Editing a nanobody against the competence protein TfoX

The target was the competence protein TfoX from Hyphomicrobiales.

Target sequence: MTDTIEDLPNLGPYIAKRLAEIGVRSADGLRAMGAVEAYARLKFQFGRGVTLNALWAMDAALSGIDWRHLTDERKHKLKMLLAARSSSS

Starting nanobody, numbered sequentially rather than by an antibody scheme: DVQLVESGGGLVQAGGSLGLSCAASGTTIRNAIMGWYRQAPGKQREMVATSITPDNTFYADSAKGRFTISRDNAKNTVYLQMNSLKPEDTAVYYCNYIRLATLSGFIEYWGQGTQVTVSS

Co-folded model of the target and the binder:
Amino acid sequence: MTDTIEDLPNLGPYIAKRLAEIGVRSADGLRAMGAVEAYARLKFQFGRGVTLNALWAMDAALSGIDWRHLTDERKHKLKMLLAARSSSS
Amino acid sequence: DVQLVESGGGLVQAGGSLGLSCAASGTTIRNAIMGWYRQAPGKQREMVATSITPDNTFYADSAKGRFTISRDNAKNTVYLQMNSLKPEDTAVYYCNYIRLATLSGFIEYWGQGTQVTVSS
Repeated sequence: MTDTIEDLPNLGPYIAKRLAEIGVRSADGLRAMGAVEAYARLKFQFGRGVTLNALWAMDAALSGIDWRHLTDERKHKLKMLLAARSSSS
Repeated sequence: DVQLVESGGGLVQAGGSLGLSCAASGTTIRNAIMGWYRQAPGKQREMVATSITPDNTFYADSAKGRFTISRDNAKNTVYLQMNSLKPEDTAVYYCNYIRLATLSGFIEYWGQGTQVTVSS
């Protein structure tokens, strides 16, 4: 049984379409990749059309929380993880 | 069983210095982002310093120029050197460990904290 991206909170058809274009078609697929990796691939593929709001939305959706409740602390950690991903290549 | 154990806290007069240590067990810090956070009574916890790698660090504005985060991967330990301490630095200081994970965005561990008290 597979949940769609749109079944996740705060993720609508627009982001679901973009995730499908990078090969992420299910909620389980997004959970397996994680919000940081998914954001990095979306940003690489779509450039300026992908902002940090997408990272916040995906992280909140996977964590089962309201994106408005993401703390500055959690946002800092997500940005640091994104930076570490880029430098470890 | 991952543990982060902070040490080095205590009472110090304003203008003084204090060095904190955080020893990790049950995991390696080599591939982790290590951080120091603090929480004063009645306040939200705040980031003080973050080490992405030994050479890539980030500081809160309140800590810049006074605090230095460093790590020794061979000893599996991260440090916070605090100089020019102020009463406003009084807080419980926590060691933080994060790294990327597939099923929750990232894996995170916290230490139990060490008290730093700066008297005027």

The structures and all effects on binding are a prediction model's presumably reasonable guesses, and none was measured.

The first variant carried E108D in the binder's CDR3, where Glu108 formed a salt bridge with target Lys77 but also lay near the like charge of target Glu73. It outperformed the starting design in silico and became the parent. Asp108 kept the bridge, packed against Lys77 and no longer sat close to Glu73, while an unfavorable approach between binder Arg45 and Lys77 also disappeared. The shorter acid probably kept the attraction with less repulsion.

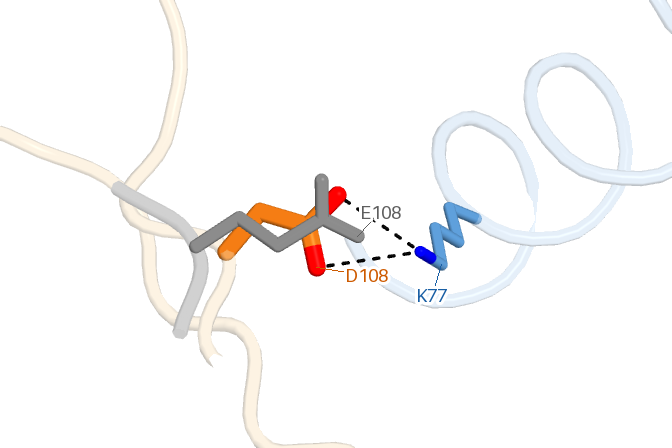
E108D beside target Lys77, with the old side chain in gray, the new one in orange and the target residue in blue. Throughout, dashed lines are the polar contacts of just the one model drawn; the description keeps to bonds found in a majority of the models.

The next variant combined F58Y, I98Y and S104G. In the parent, Phe58 of CDR2 rested on target Met80, while in CDR3 Ile98 lay against target Lys77 and Leu81, and Ser104 made a backbone hydrogen bond with target Arg31. The combination underperformed badly in silico. No reliable binding mode emerged, so contacts could not explain the loss, although a tyrosine may have been too bulky for the space Ile98 filled.

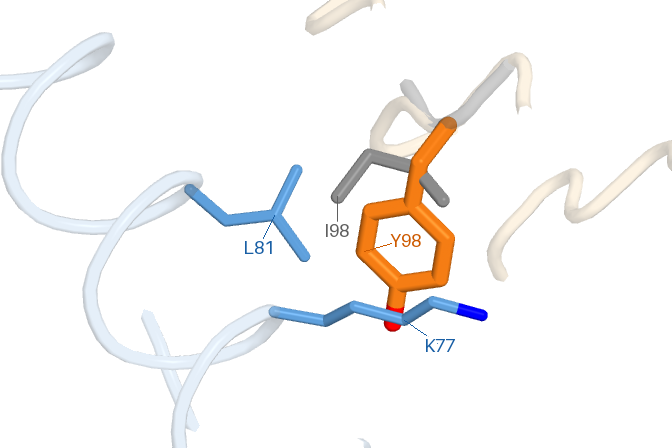
I98Y with target Lys77 and Leu81, the variant overlaid on the parent's pose.

D108L replaced the binder aspartate that paired with target Lys77 by a hydrophobic residue of similar shape. In silico, this variant underperformed the parent by a wide margin. The nanobody docked differently, and Leu108 found no lasting partner. Since both glutamate and aspartate had bridged to the lysine, the negative charge seemed to be what mattered here.

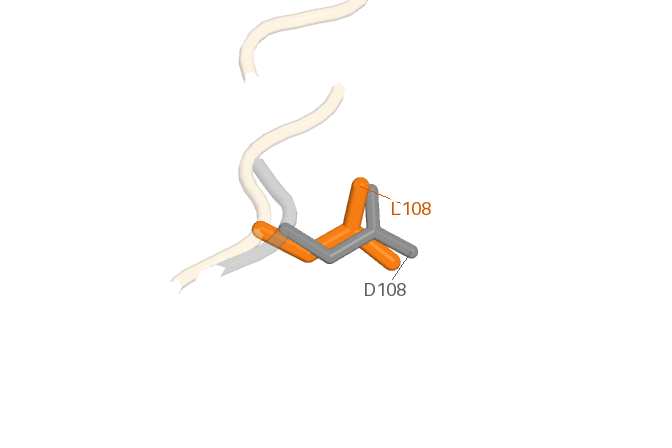
D108L, with the parent overlaid on the variant's pose.

I98Y, G105R and F106E were made together in CDR3. Binder Ile98 touched target Lys77 and Leu81, Gly105 had no stable contact, and the ring of Phe106 spread across target Arg74, Lys77, Leu78 and Leu81. The variant heavily underperformed in silico and could not be placed on the target with confidence. Tyrosine at 98 was again a suspect, but its effect could not be separated from those of the new charges.

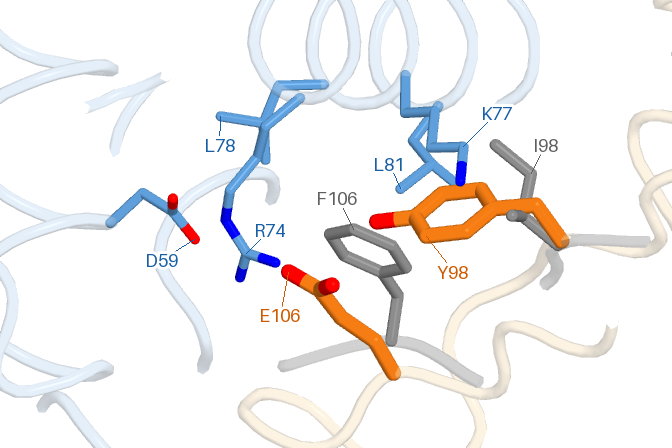
F106E and I98Y overlaid on the parent's pose, with target Asp59, Arg74, Lys77, Leu78 and Leu81.

With N96D, an acid replaced a CDR3 asparagine that only grazed target Lys77. This variant underperformed the parent in silico. Asp96 did form a salt bridge with Lys77, but binder Asp108 now lay near target Glu73, and binder Ser104 lost its backbone hydrogen bond to target Arg31, against which binder Leu103 now packed. Another acid on an already paired lysine may have added too little to pay for crowding negative charges.

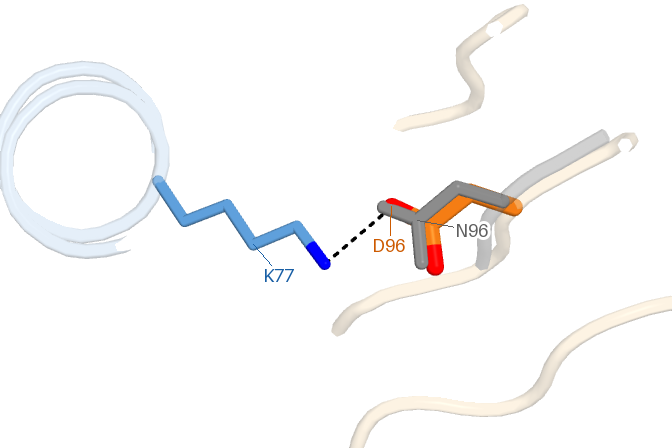
N96D beside target Lys77.

I98L moved just the branch point of the binder side chain lying against target Lys77 and Leu81. The result underperformed severely in silico, with no dependable pose. That so modest an edit had this effect suggested that shape mattered at 98 as well as hydrophobicity, at least among this parent's neighboring residues.

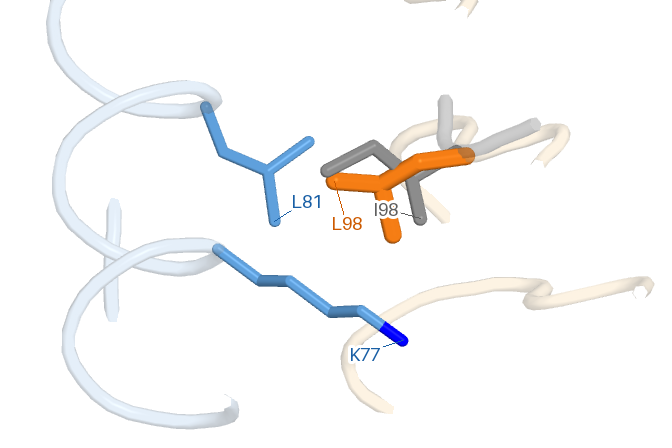
I98L with target Lys77 and Leu81.

Another variant brought together T50S, I98V and F106Y. Thr50 in CDR2 hydrogen-bonded to target His76 and leaned on target Met80, while binder Ile98 and Phe106 shared the surface around target Lys77 and Leu81. In silico it greatly underperformed the parent, and its placement was uncertain. Each edit was conservative, but removing two methyl groups and adding a hydroxyl to the packed ring may together have loosened the fit.

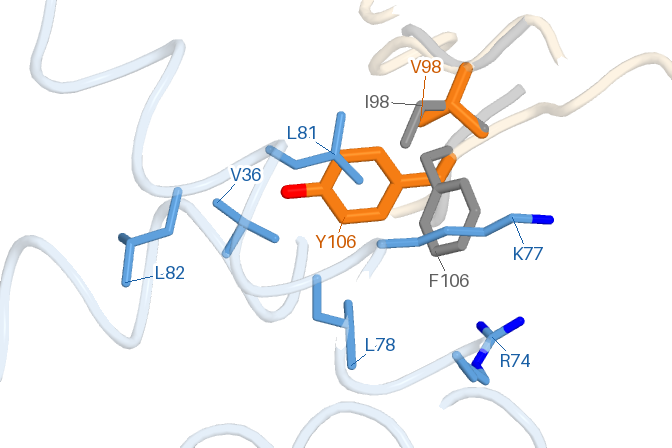
F106Y and I98V overlaid on the parent's pose, with target Val36, Arg74, Lys77, Leu78, Leu81 and Leu82.

I52V trimmed a CDR2 isoleucine that sat on target Met80 and Ala84. The variant performed about level with the parent in silico and was not kept. Val52 reached the same residues, so the extra methyl group apparently contributed little.

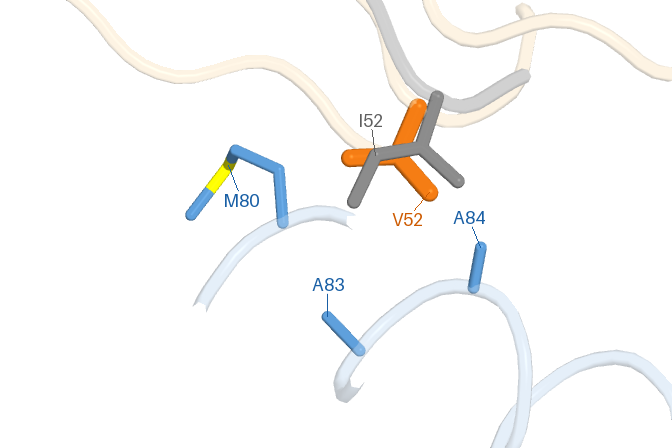
I52V with target Met80, Ala83 and Ala84.

M34A, F58L and I98S altered one residue in each CDR. Binder Met34 had no persistent target contact, Phe58 touched target Met80, and Ile98 touched target Lys77 and Leu81. Together the edits underperformed by a large margin in silico. The nanobody took up another pose, with Ser98 hydrogen-bonded to target Trp67, Leu58 brushing target His69 and Ala34 still without a partner. Shrinking these hydrophobic side chains probably left too little to hold the original arrangement.

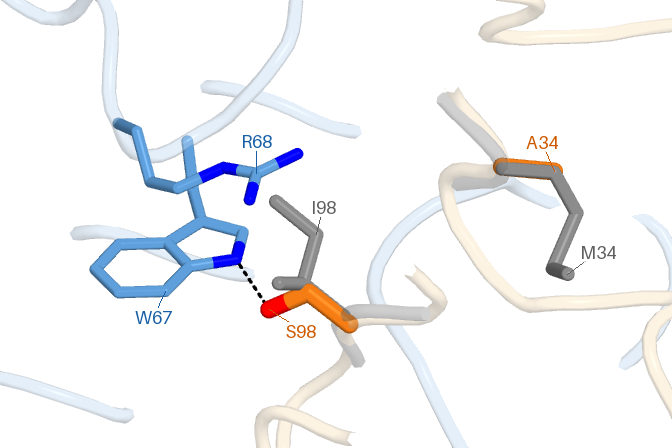
I98S and M34A with target Trp67 and Arg68, the parent overlaid on the variant's pose.

I98L, S104Y and F106E came as a set in CDR3. The parent's Ile98 lay on target Lys77 and Leu81, its Ser104 bonded to the backbone of target Arg31, and its Phe106 covered target Arg74, Lys77, Leu78 and Leu81. This variant outperformed the parent in silico, and all three edits were carried forward. Leu98 kept the isoleucine's partners, Glu106 formed a salt bridge with Arg74 while still touching Leu81, and Tyr104 made no consistent contact.

The new charge pair was a plausible source of the gain, though no variant isolated it. Leucine at 98 had been very costly on its own, so its neighbors evidently mattered; perhaps removing the ring at 106 gave it room. F106E had likewise been part of a heavy loss when accompanied by I98Y and G105R.

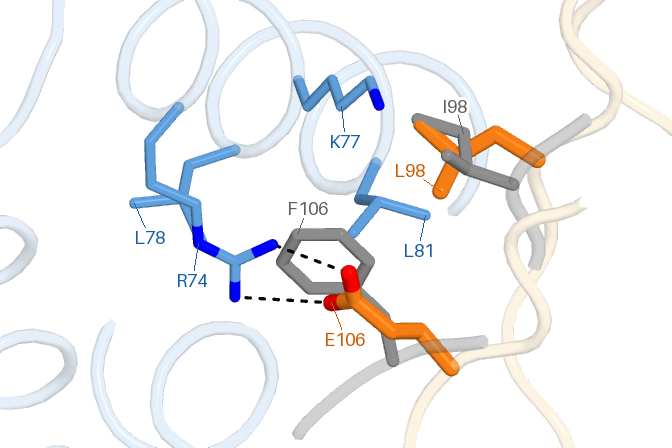
F106E and I98L with target Arg74, Lys77, Leu78 and Leu81.

The new parent then received I52F, L98F and D108G. Its Ile52 touched target Met80, Ala83 and Ala84, its Leu98 touched target Lys77 and Leu81, and its Asp108 paired with that lysine. The variant underperformed sharply in silico and gave no trustworthy complex. Rings may have overfilled sites suited to aliphatic side chains, and glycine could not supply the salt bridge, so there were several possible causes.

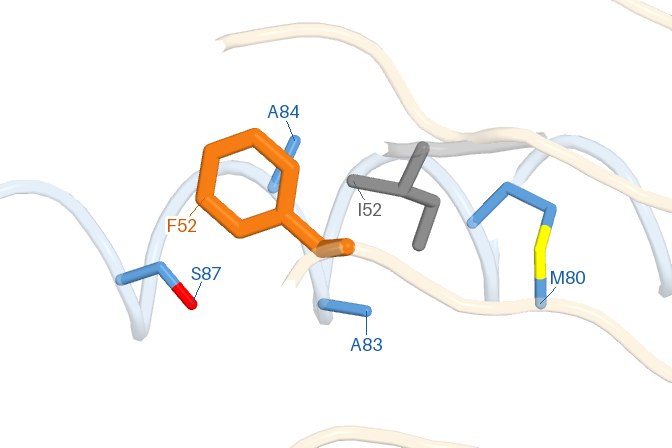
I52F with target Met80, Ala83, Ala84 and Ser87.

I33V, T50K and F58Y all changed binder residues that contacted target Met80. Ile33 in CDR1 also reached target Leu81 and Ala84, and Thr50 held the hydrogen bond to target His76. In silico the set underperformed markedly, leaving the pose unresolved. A long, charged lysine in place of the compact threonine seemed the likeliest problem, although it was not tested alone.

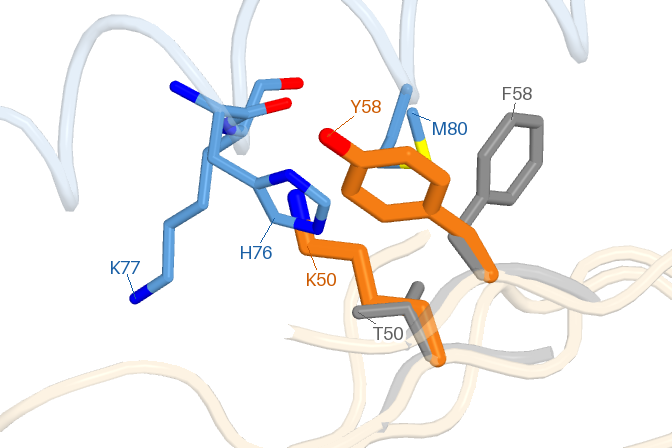
F58Y and T50K overlaid on the parent's pose, with target His76, Lys77 and Met80.

F58K, R99S and L100I followed. Binder Phe58 rested on target Met80, and in CDR3 Arg99 skimmed target Leu81 while Leu100 lay against target Val36 and Leu81. This variant strongly underperformed the parent in silico. There was no convincing pose to inspect, but putting a charge where a ring had met the methionine could have been costly, as could losing any support that Arg99 gave the loop.

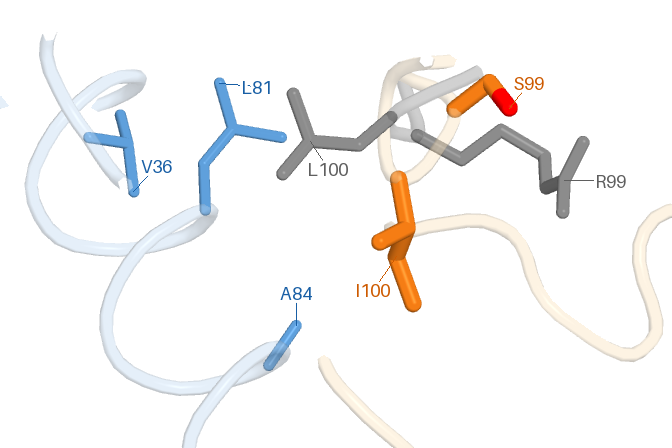
L100I and R99S with target Val36, Leu81 and Ala84.

T50A removed the hydroxyl and a methyl group from the binder threonine that bonded to target His76 and packed against target Met80. With this edit alone, the design underperformed by a wide margin in silico. Ala50 had no hydrogen bond and scarcely reached Met80, and the nanobody shifted. Binder Phe58 moved from Met80 to His76, binder Met47 picked up Met80, and the framework residues Tyr37 and Trp110 came away from target Glu73. Thr50 therefore appeared to keep the wider interface in register.

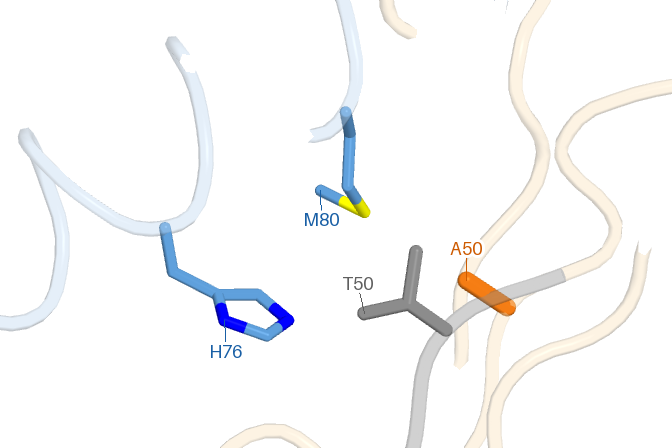
T50A with target His76 and Met80.

I33V, now by itself, shortened the CDR1 side chain that touched target Met80, Leu81 and Ala84. In silico the variant roughly matched the parent, which stayed in place. Val33 retained only the Met80 contact, suggesting that the others were dispensable and that this edit alone did not account for the earlier loss with T50K and F58Y.

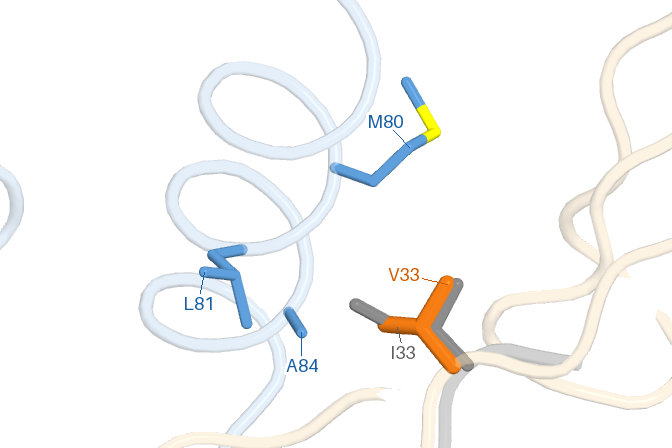
I33V with target Met80, Leu81 and Ala84.

D108P put a proline in place of the binder aspartate bridging to target Lys77. It underperformed drastically in silico, and no clear binding mode remained. Proline may have distorted the backbone, but it also removed the charge, as had leucine and glycine in the other poor variants at this position.

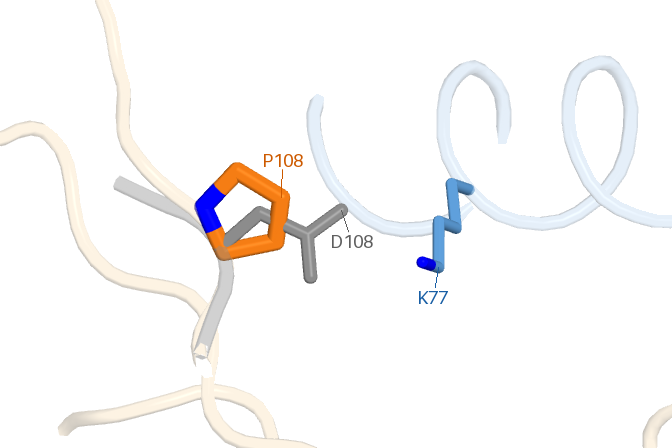
D108P with target Lys77, the variant overlaid on the parent's pose.

I52V, L100I and G105R were introduced together. The parent's Ile52 sat on target Met80, Ala83 and Ala84, its Leu100 sat on target Val36 and Leu81, and its Gly105 had no regular partner. The variant outperformed the parent in silico, and the edits were kept. Val52 and Ile100 preserved the old contacts, and Arg105 did not steadily engage the target. The difference appeared at binder Tyr104, which now packed against target Met33 and Glu37 and hydrogen-bonded to target Arg41. Replacing the flexible glycine next door may have favored a loop shape that presented the tyrosine, but no single edit could be credited. I52V had been neutral in an earlier parent, and the other two had appeared only in poor combinations.

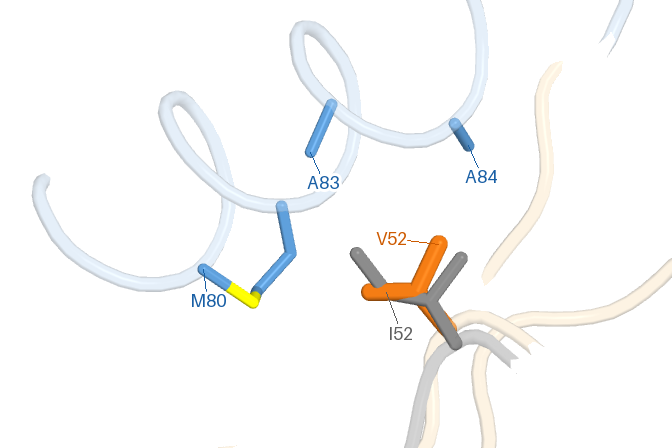
I52V with target Met80, Ala83 and Ala84.

That variant was the best of the run. It carried I52V, I98L, L100I, S104Y, G105R, F106E and E108D, had a confidently predicted interface, and far outperformed the starting nanobody in silico.

Final sequence: DVQLVESGGGLVQAGGSLGLSCAASGTTIRNAIMGWYRQAPGKQREMVATSVTPDNTFYADSAKGRFTISRDNAKNTVYLQMNSLKPEDTAVYYCNYLRIATLYREIDYWGQGTQVTVSS

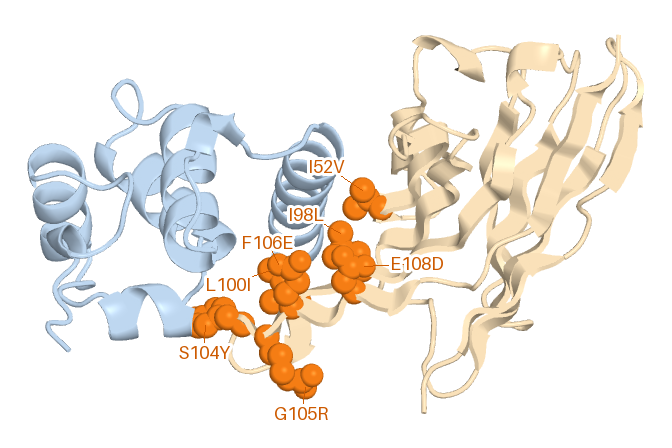
The whole final complex, with the target in pale blue, the binder in pale orange and the side chains that differ from the start as orange spheres.

Overall, the predictions favored a binder that covered the target's helical patch of Met80, Leu81 and Ala84, along with nearby Val36, using medium-sized aliphatic side chains at binder positions 33, 52, 98 and 100. Isoleucine or valine served at 33 and 52, and leucine or isoleucine at 100. Position 98 was more particular, taking isoleucine in the original loop and leucine only alongside Tyr104 and Glu106. Threonine was favored at 50 for its bond to target His76. Phe58 stayed on target Met80, although its replacements were only tried with other edits.

Around this patch, the predictions favored complementary charges: binder Asp108 against target Lys77, Glu106 against target Arg74, and the unedited framework Arg45 against target Glu73. Framework Tyr37, Met47 and Trp110 added packing along the same helix, and binder Tyr104 extended the interface to target Met33, Glu37 and Arg41. For predicted binding, the clearest things to avoid were losing the acid at 108, cutting Thr50 back to alanine and adding an acid at 96. Combined edits also argued, less directly, against aromatic rings at 52 or 98, smaller residues at 98, and lysine at 50 or 58.